User: What can a small helical binder do with F123, a loop phenylalanine that the target leaves open to contact? The target is the dehydratase medium subunit from Desulfatibacillum, possibly a single domain of it. The sequences are:

Target: MGSPLLQVAQKPAVYLVVLGEAPDWFVQALENGLEEEGIPCERRDSQENDAVLAASQAAKASRINVGLSVKAAAGGAITGVVLHHRDLPEKRPLFHLTWEEVSTESLNRLGRNAARLVKGNPFIMDTADTAGPCGDSGTKDKLN
Starting binder: NNEEEKEKKATIKKILKYMRAIKAHPAMKKQFDYIQDVIDDFAKEKGDDSEESIAKRASKLSLRQLKLVSKIARNFEEWLAQQENQ

In silico complex, binder last:
């Protein structure tokens, strides 16, 4: 009963773009978060280089309006992970993890939050620090 | 379109309710600021964080944009509510 394919009548899915050669087990942590919440995820190709733009384009292509991106540098280090929605301003992704925030736990949580954005369920938040929305840089309050 | 305008007003009222709850918790400042920034980007206008000022700017959004803002604000606010029930 865990097959995501049997739950989709017309392929509504969160689209995921992987930029570069990200280690598969990190990408799978993100996908597992969506699976745990019962929302299908499908990988899509992109010619985009920017993680935020790739996630925005993925969201716009998705029938359920949610897109994800994972960007890896040469050597496989994940430099950014983005959760976006079709109807958000392009430069205002809902969540944007930097390399310092990436772990299998934070990626699983982000995948669950992508599903929760689809379903309208409460987000999973870290009370001390969040992978929350990226704001303007340049202030100490926003940088910390 | 009377039905759409009625739905917009109801949605703005919900957004303000959720933002009020979020603003009451300093740990959620980033989430409050994000919601305001999204509203302001759509409205192409910035203002203070009073409910009257936010409502004025939110009235420039489409119903589709308002529904998304409401969903995001609710999802943050409901996380807070779960913390209080522990």

Expert: It can surround F123 with two residues of its fourth helix. Binder F76 rests on target L94, F95, F123 and M125, and binder N75 touches F123 and bonds to it backbone to backbone. Alongside, helix 2 of the binder lines up against target R92 and P89. Everything here, structures and outcomes alike, is computed from predicted models judged at the interface, not measured.

User: Start with Y34R/D37W/L68R. Y34 and D37 are on binder helix 2, L68 on helix 4.

Expert: This design is predicted to be severely damaging, so the start remains the current lead. Y34 packs on target R92, P93 and L94 and its side chain H-bonds to the backbone of R92; D37 forms a salt bridge with R92; L68 packs on H85, D87 and L88. With the mutations, the model no longer places the binder reliably. One likely factor is charge: R34 brings a positive group towards R92 just as D37's negative one disappears.

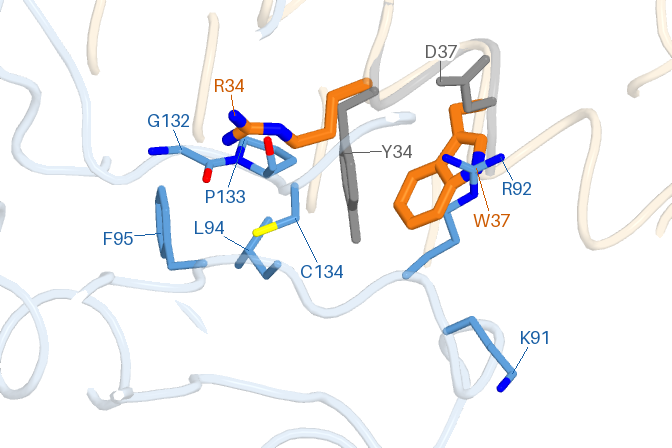
Y34R and D37W, with old side chains in gray, new ones in orange and target residues including R92, L94 and F95 in blue. Dashes in these pictures mark polar contacts in a single prediction; a bond that most other predictions lack is treated as absent in the text.

User: Next is V38S/F42V, both on helix 2, where the two residues pack on target L88 and P89.

Expert: Predicted to be plainly damaging, and not carried forward. S38 makes only slight contact with L88, P89 and R92, while V42 keeps P89 but loses L88. Both new side chains are smaller, which probably leaves this nonpolar patch less well covered. The pair was changed together, so the blame can't be divided.

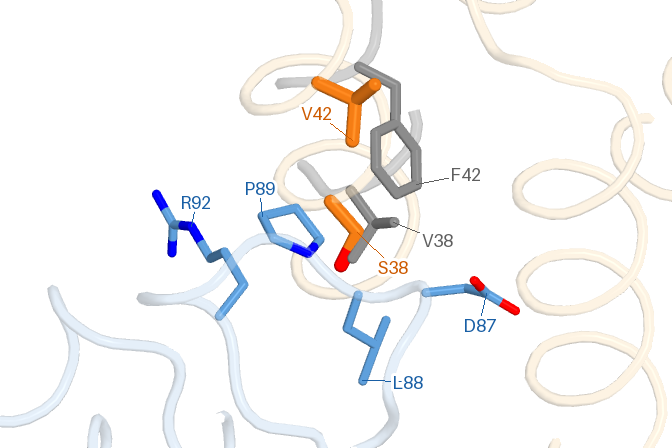
V38S and F42V beside target residues D87, L88, P89 and R92.

User: And R64H/I72L, on helix 4? R64 has a salt bridge with target D87 and sits near the like-charged R86, while I72 packs on L88 and L94.

Expert: That design is tolerated, with no real change predicted, so the lead stays. H64 still packs on D87 and H-bonds to it. L72 keeps L94 and exchanges L88 for F123. Both positions hold on to similar chemistry, which may be why little changes.

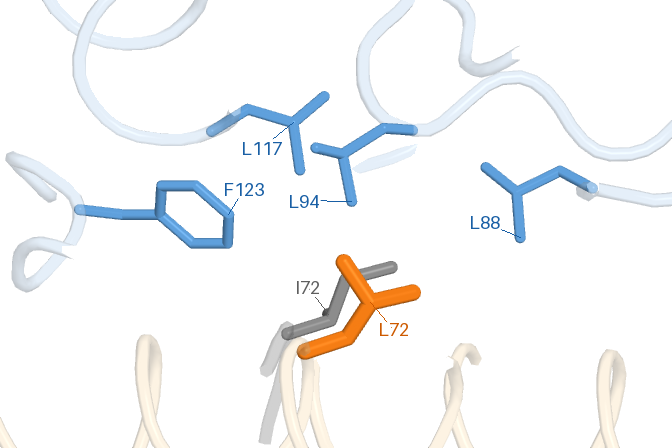
I72L beside target residues L88, L94, L117 and F123.

User: Now D37S/N75G. D37 pairs with target R92; N75, on helix 4, packs on N121, P122 and F123, and its side chain H-bonds to the backbone of N121.

Expert: This one is predicted to be advantageous, and it becomes the current lead. S37 still packs on R92 but without the salt bridge. G75 gives up the side-chain contacts and keeps the backbone-to-backbone H-bond with F123. The contacts show losses rather than gains, so they don't explain the improvement, nor do they say which mutation matters. D41 does still pair with R92.

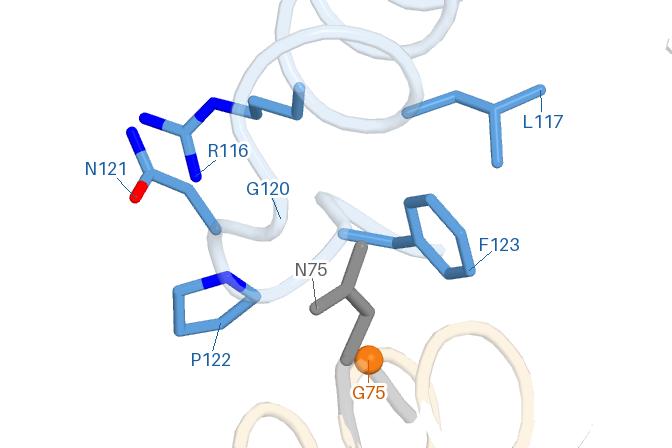
N75G beside target residues including G120, N121, P122 and F123.

User: On that lead, take F42M/F76W/W79Y. W79 is on helix 4 and packs on target F123, I124, M125 and T127.

Expert: Tolerated, by prediction, and the lead is unchanged. M42 keeps P89 but not L88. W76 touches the same four residues as F76: L94, F95, F123 and M125. Y79 keeps only M125 and adds a side-chain H-bond to its backbone. An aromatic ring remains at both 76 and 79, which plausibly preserves the nonpolar contact.

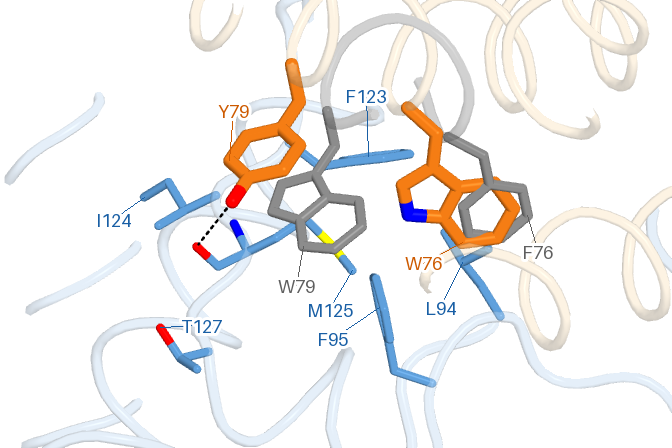
F76W and W79Y beside target residues including L94, F95, F123 and M125.

User: What about K71V/F76R? K71, on helix 4, packs on target L117 and G120, and its side chain H-bonds to the backbone of L117.

Expert: Severely damaging, according to the prediction, so it is dropped. V71 has just a faint contact with L117, and R76 a faint one with L94. Contacts made by S37, G75 and W79 with R92 and F123 disappear too. A charged side chain is a poor match for the nonpolar surface F76 covers, though this design alone can't separate the two mutations.

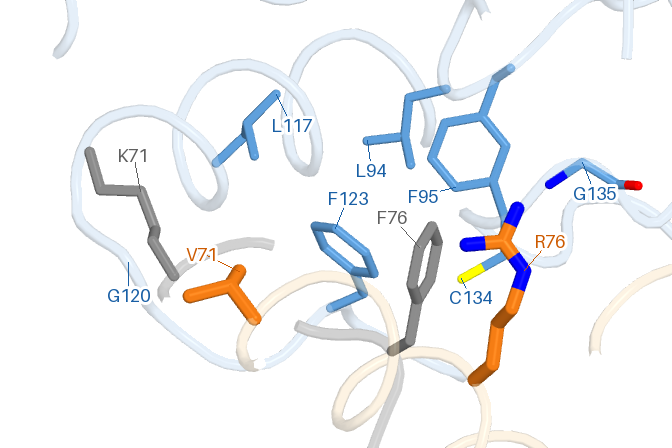
K71V and F76R beside target residues including L94, F95, L117 and F123.

User: Then R64F/L68I/E78L, all on helix 4, with E78 resting on target P122.

Expert: This is predicted to be plainly damaging, and the lead stands. F64 packs on H85, D87 and L88, I68 moves to L94 and F123, and L78 stays on P122. The binder shifts as a whole: K71 gains contacts with N121, P122 and F123, but Y34 loses its H-bond to R92's backbone and its packing on R92 and P93. The larger nonpolar F64 may favor the new placement, but the mutations came together.

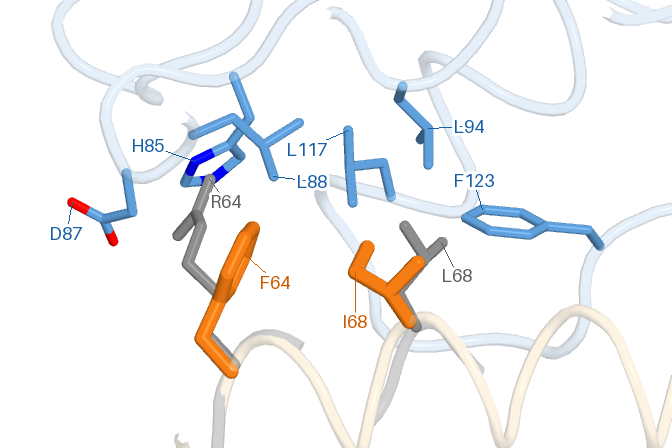
R64F and L68I beside target residues including H85, D87, L88 and F123.

User: R64F/I72R/F76I keeps F64 but changes two other helix 4 positions. How does it do?

Expert: Severely damaging in the prediction; the lead is kept. No reliable placement survives, so there are no new contacts to read. I72 had packed on L88 and L94, and F76 on L94, F95, F123 and M125. Placing a charge at 72, in nonpolar surroundings, is a plausible contributor.

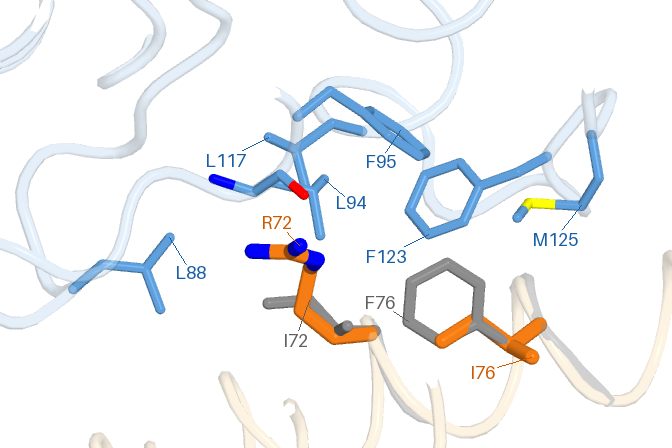
I72R and F76I beside target residues including L88, L94, F95 and F123.

User: Consider F42V/K71R/I72F, which touches both helices.

Expert: Again predicted to be severely damaging, and not carried forward. V42 keeps P89. R71 loses the H-bond to L117's backbone and packs on G120 and F123, while F72 reaches L94, F95 and M125. The binder shifts: Q65 gains an H-bond to the backbone of D87, but Y34 loses its H-bond to R92's backbone and its contacts with P93 and L94. F72's extra bulk may force part of that movement.

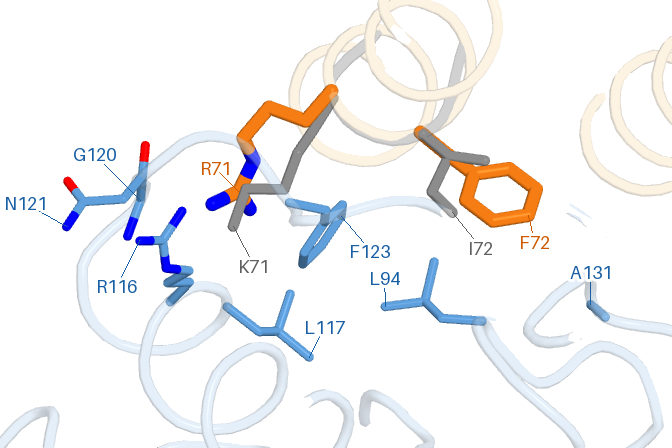
K71R and I72F beside target residues including L94, L117, G120 and F123.

User: K44G/S50T changes two loop residues with no steady target contact. What happens?

Expert: The design is tolerated, with no clear change predicted, and the lead remains. Neither new residue touches the target steadily. Q82 picks up packing on P122, evidently without much effect. Positions this far from the interface would be expected to matter little to it directly.

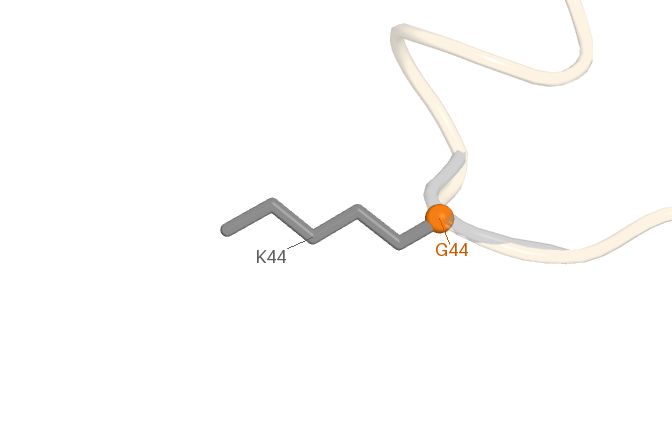
K44G, with no target residue close enough to be drawn.

User: Y34M/L68Y/I72L returns to Y34, whose side chain in the lead H-bonds to the backbone of both R92 and P93.

Expert: Severely damaging, as predicted, and set aside. The model loses any dependable placement. M34 can't supply the side-chain H-bonds that Y34 makes, which may contribute, and Y68 puts a bulkier, more polar group where L68 packs on H85, D87 and L88. I72L was tolerated alongside R64H, so it is a less likely cause.

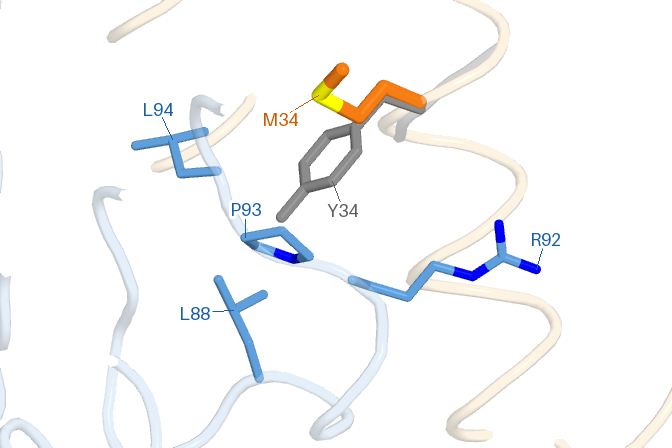
Y34M beside target residues L88, R92, P93 and L94.

User: Q31R/R64M adds a charge at one site and removes one at another. Q31 is on helix 2, packed on target M125.

Expert: Tolerated, on the predictions, so the lead doesn't change. R31 still packs on M125. M64 still packs on D87 but has no salt bridge; it also removes the like charge near R86, which may offset that loss.

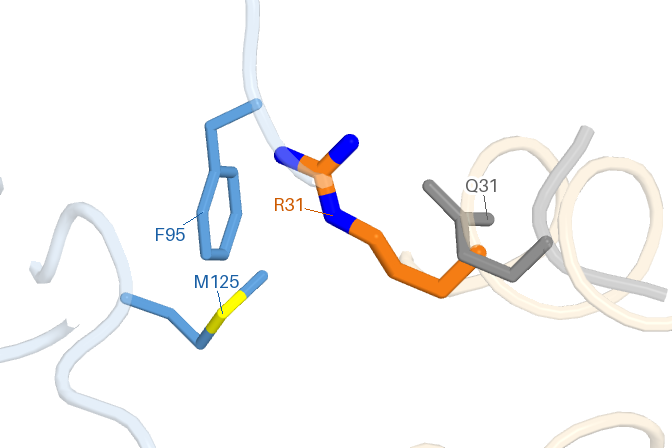
Q31R beside target residues F95 and M125.

User: Next, K9A/F42M/S50T. K9 is on helix 1 and, like S50, has no steady target contact.

Expert: Predicted to be advantageous, and the new current lead. M42 packs on P89 but not on L88, and A9 and T50 touch nothing on the target. The contacts therefore don't explain the gain, and it can't be assigned to any one mutation. F42M and S50T had each appeared in a tolerated design.

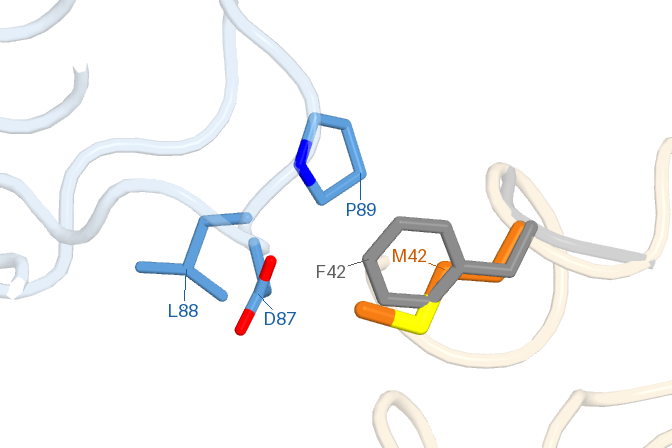
F42M beside target residues D87, L88 and P89.

User: How about R64K/E78K on the new lead?

Expert: This design is tolerated, with the prediction about level, so the lead stays. K64 keeps both the packing and the salt bridge with D87, as its positive charge would suggest. K78 still packs on P122, a nonpolar residue that offers no charge for either side chain to pair with.

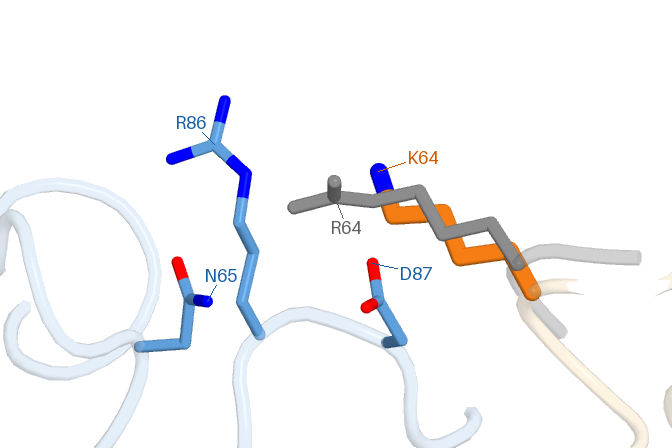
R64K beside target residues N65, R86 and D87.

User: And K71T/E78K? In this lead, K71's side chain H-bonds to the backbone of L117 and V118.

Expert: Also tolerated, with no meaningful difference predicted; the lead holds. T71 loses those H-bonds and only grazes L117 and G120, while K78 remains on P122. The shorter T71 reaches less of the target, yet the prediction hardly suffers, so K71's bonds look helpful at most.

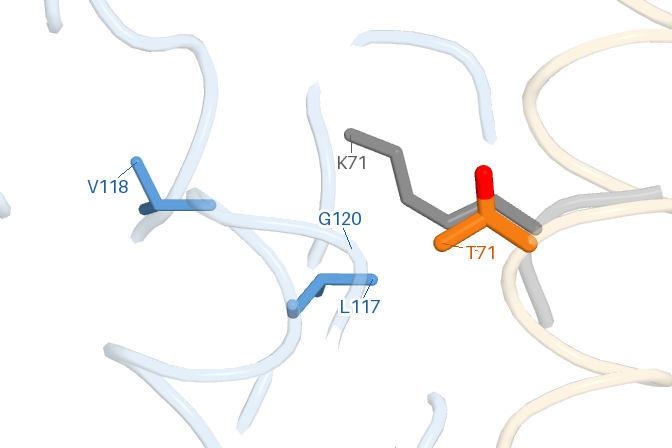
K71T beside target residues L117, V118 and G120.

User: R64M/F76R pairs a mutation already seen with another already seen. The outcome?

Expert: Severely damaging, by prediction, and rejected. M64 still packs on D87, but R76 keeps only F123, losing L94, F95 and M125. K71 also loses its H-bond to V118's backbone. Since R64M was tolerated beside Q31R, F76R is the likelier cause, consistent with a charge fitting poorly among nonpolar residues.

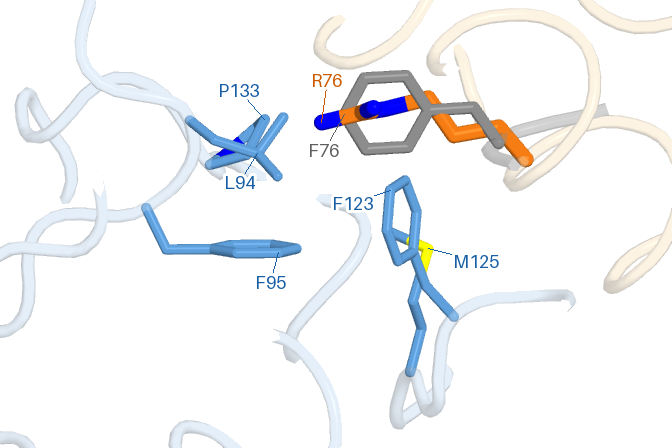
F76R beside target residues including L94, F95, F123 and M125.

User: P26W/K71Y, then. P26 is in a loop, without steady target contact.

Expert: Predicted to be plainly damaging, so the lead is retained. W26 still touches nothing. Y71 gains side-chain H-bonds to the backbone of R116 and N121 and packs on L117, G120, N121 and F123. But the binder shifts: M42 gains L88, G75 loses its backbone H-bond with F123, and F76 loses L94. Y71's bulk may displace its neighbors, so its new contacts come at a price.

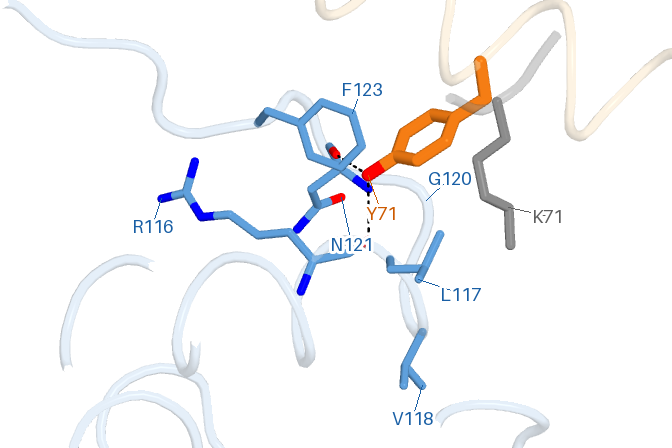
K71Y beside target residues including L117, G120, N121 and F123.

User: Which design finishes best, and what does this target want from a binder?

Expert: The best is the lead carrying K9A/D37S/F42M/S50T/N75G, predicted to be far better than the start. Whether it really binds is unknown.

Final binder: NNEEEKEKAATIKKILKYMRAIKAHPAMKKQFDYIQSVIDDMAKEKGDDTEESIAKRASKLSLRQLKLVSKIARGFEEWLAQQENQ

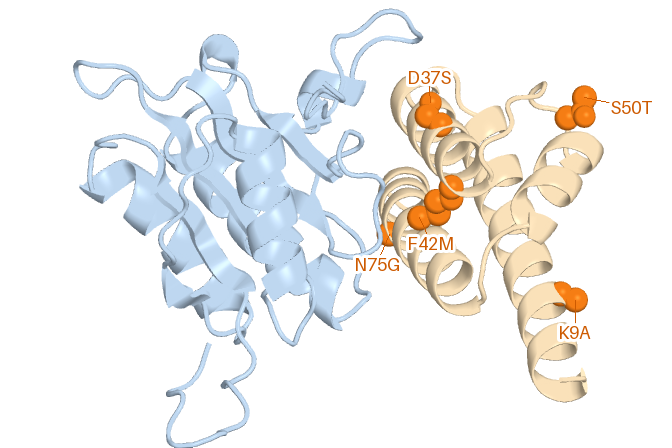
The whole final complex, with the target pale blue, the binder pale orange and the side chains that differ from the start as orange spheres.

The predictions favor a nonpolar core on binder helix 4. Position 76 wants a large aromatic side chain against L94, F95, F123 and M125: W was tolerated there, while both designs with R failed badly. Position 79 also suits an aromatic, W or Y. At 72, I or L fits against L94; R and F appeared only in failing combinations. L68 is best kept, though its replacements were never tested alone.

On helix 2, Y34 combines packing with H-bonds to the backbone of R92 and P93, and both designs that replaced it failed, again in company. Position 42 accepts M against P89, while V appeared only in losing designs. S at 37 is compatible with the best design, with D41 still pairing with R92.

Other positions are more forgiving. Position 64 takes R, K, H or M beside D87, but both designs with F lost ground. Position 71 accepts K or T, and 78 accepts E or K on P122. G75 fits the lead through its backbone H-bond with F123. What to avoid, on these predictions, is charge in the nonpolar core, and bulk that shifts the binder away from the contacts of Y34, G75 and F76.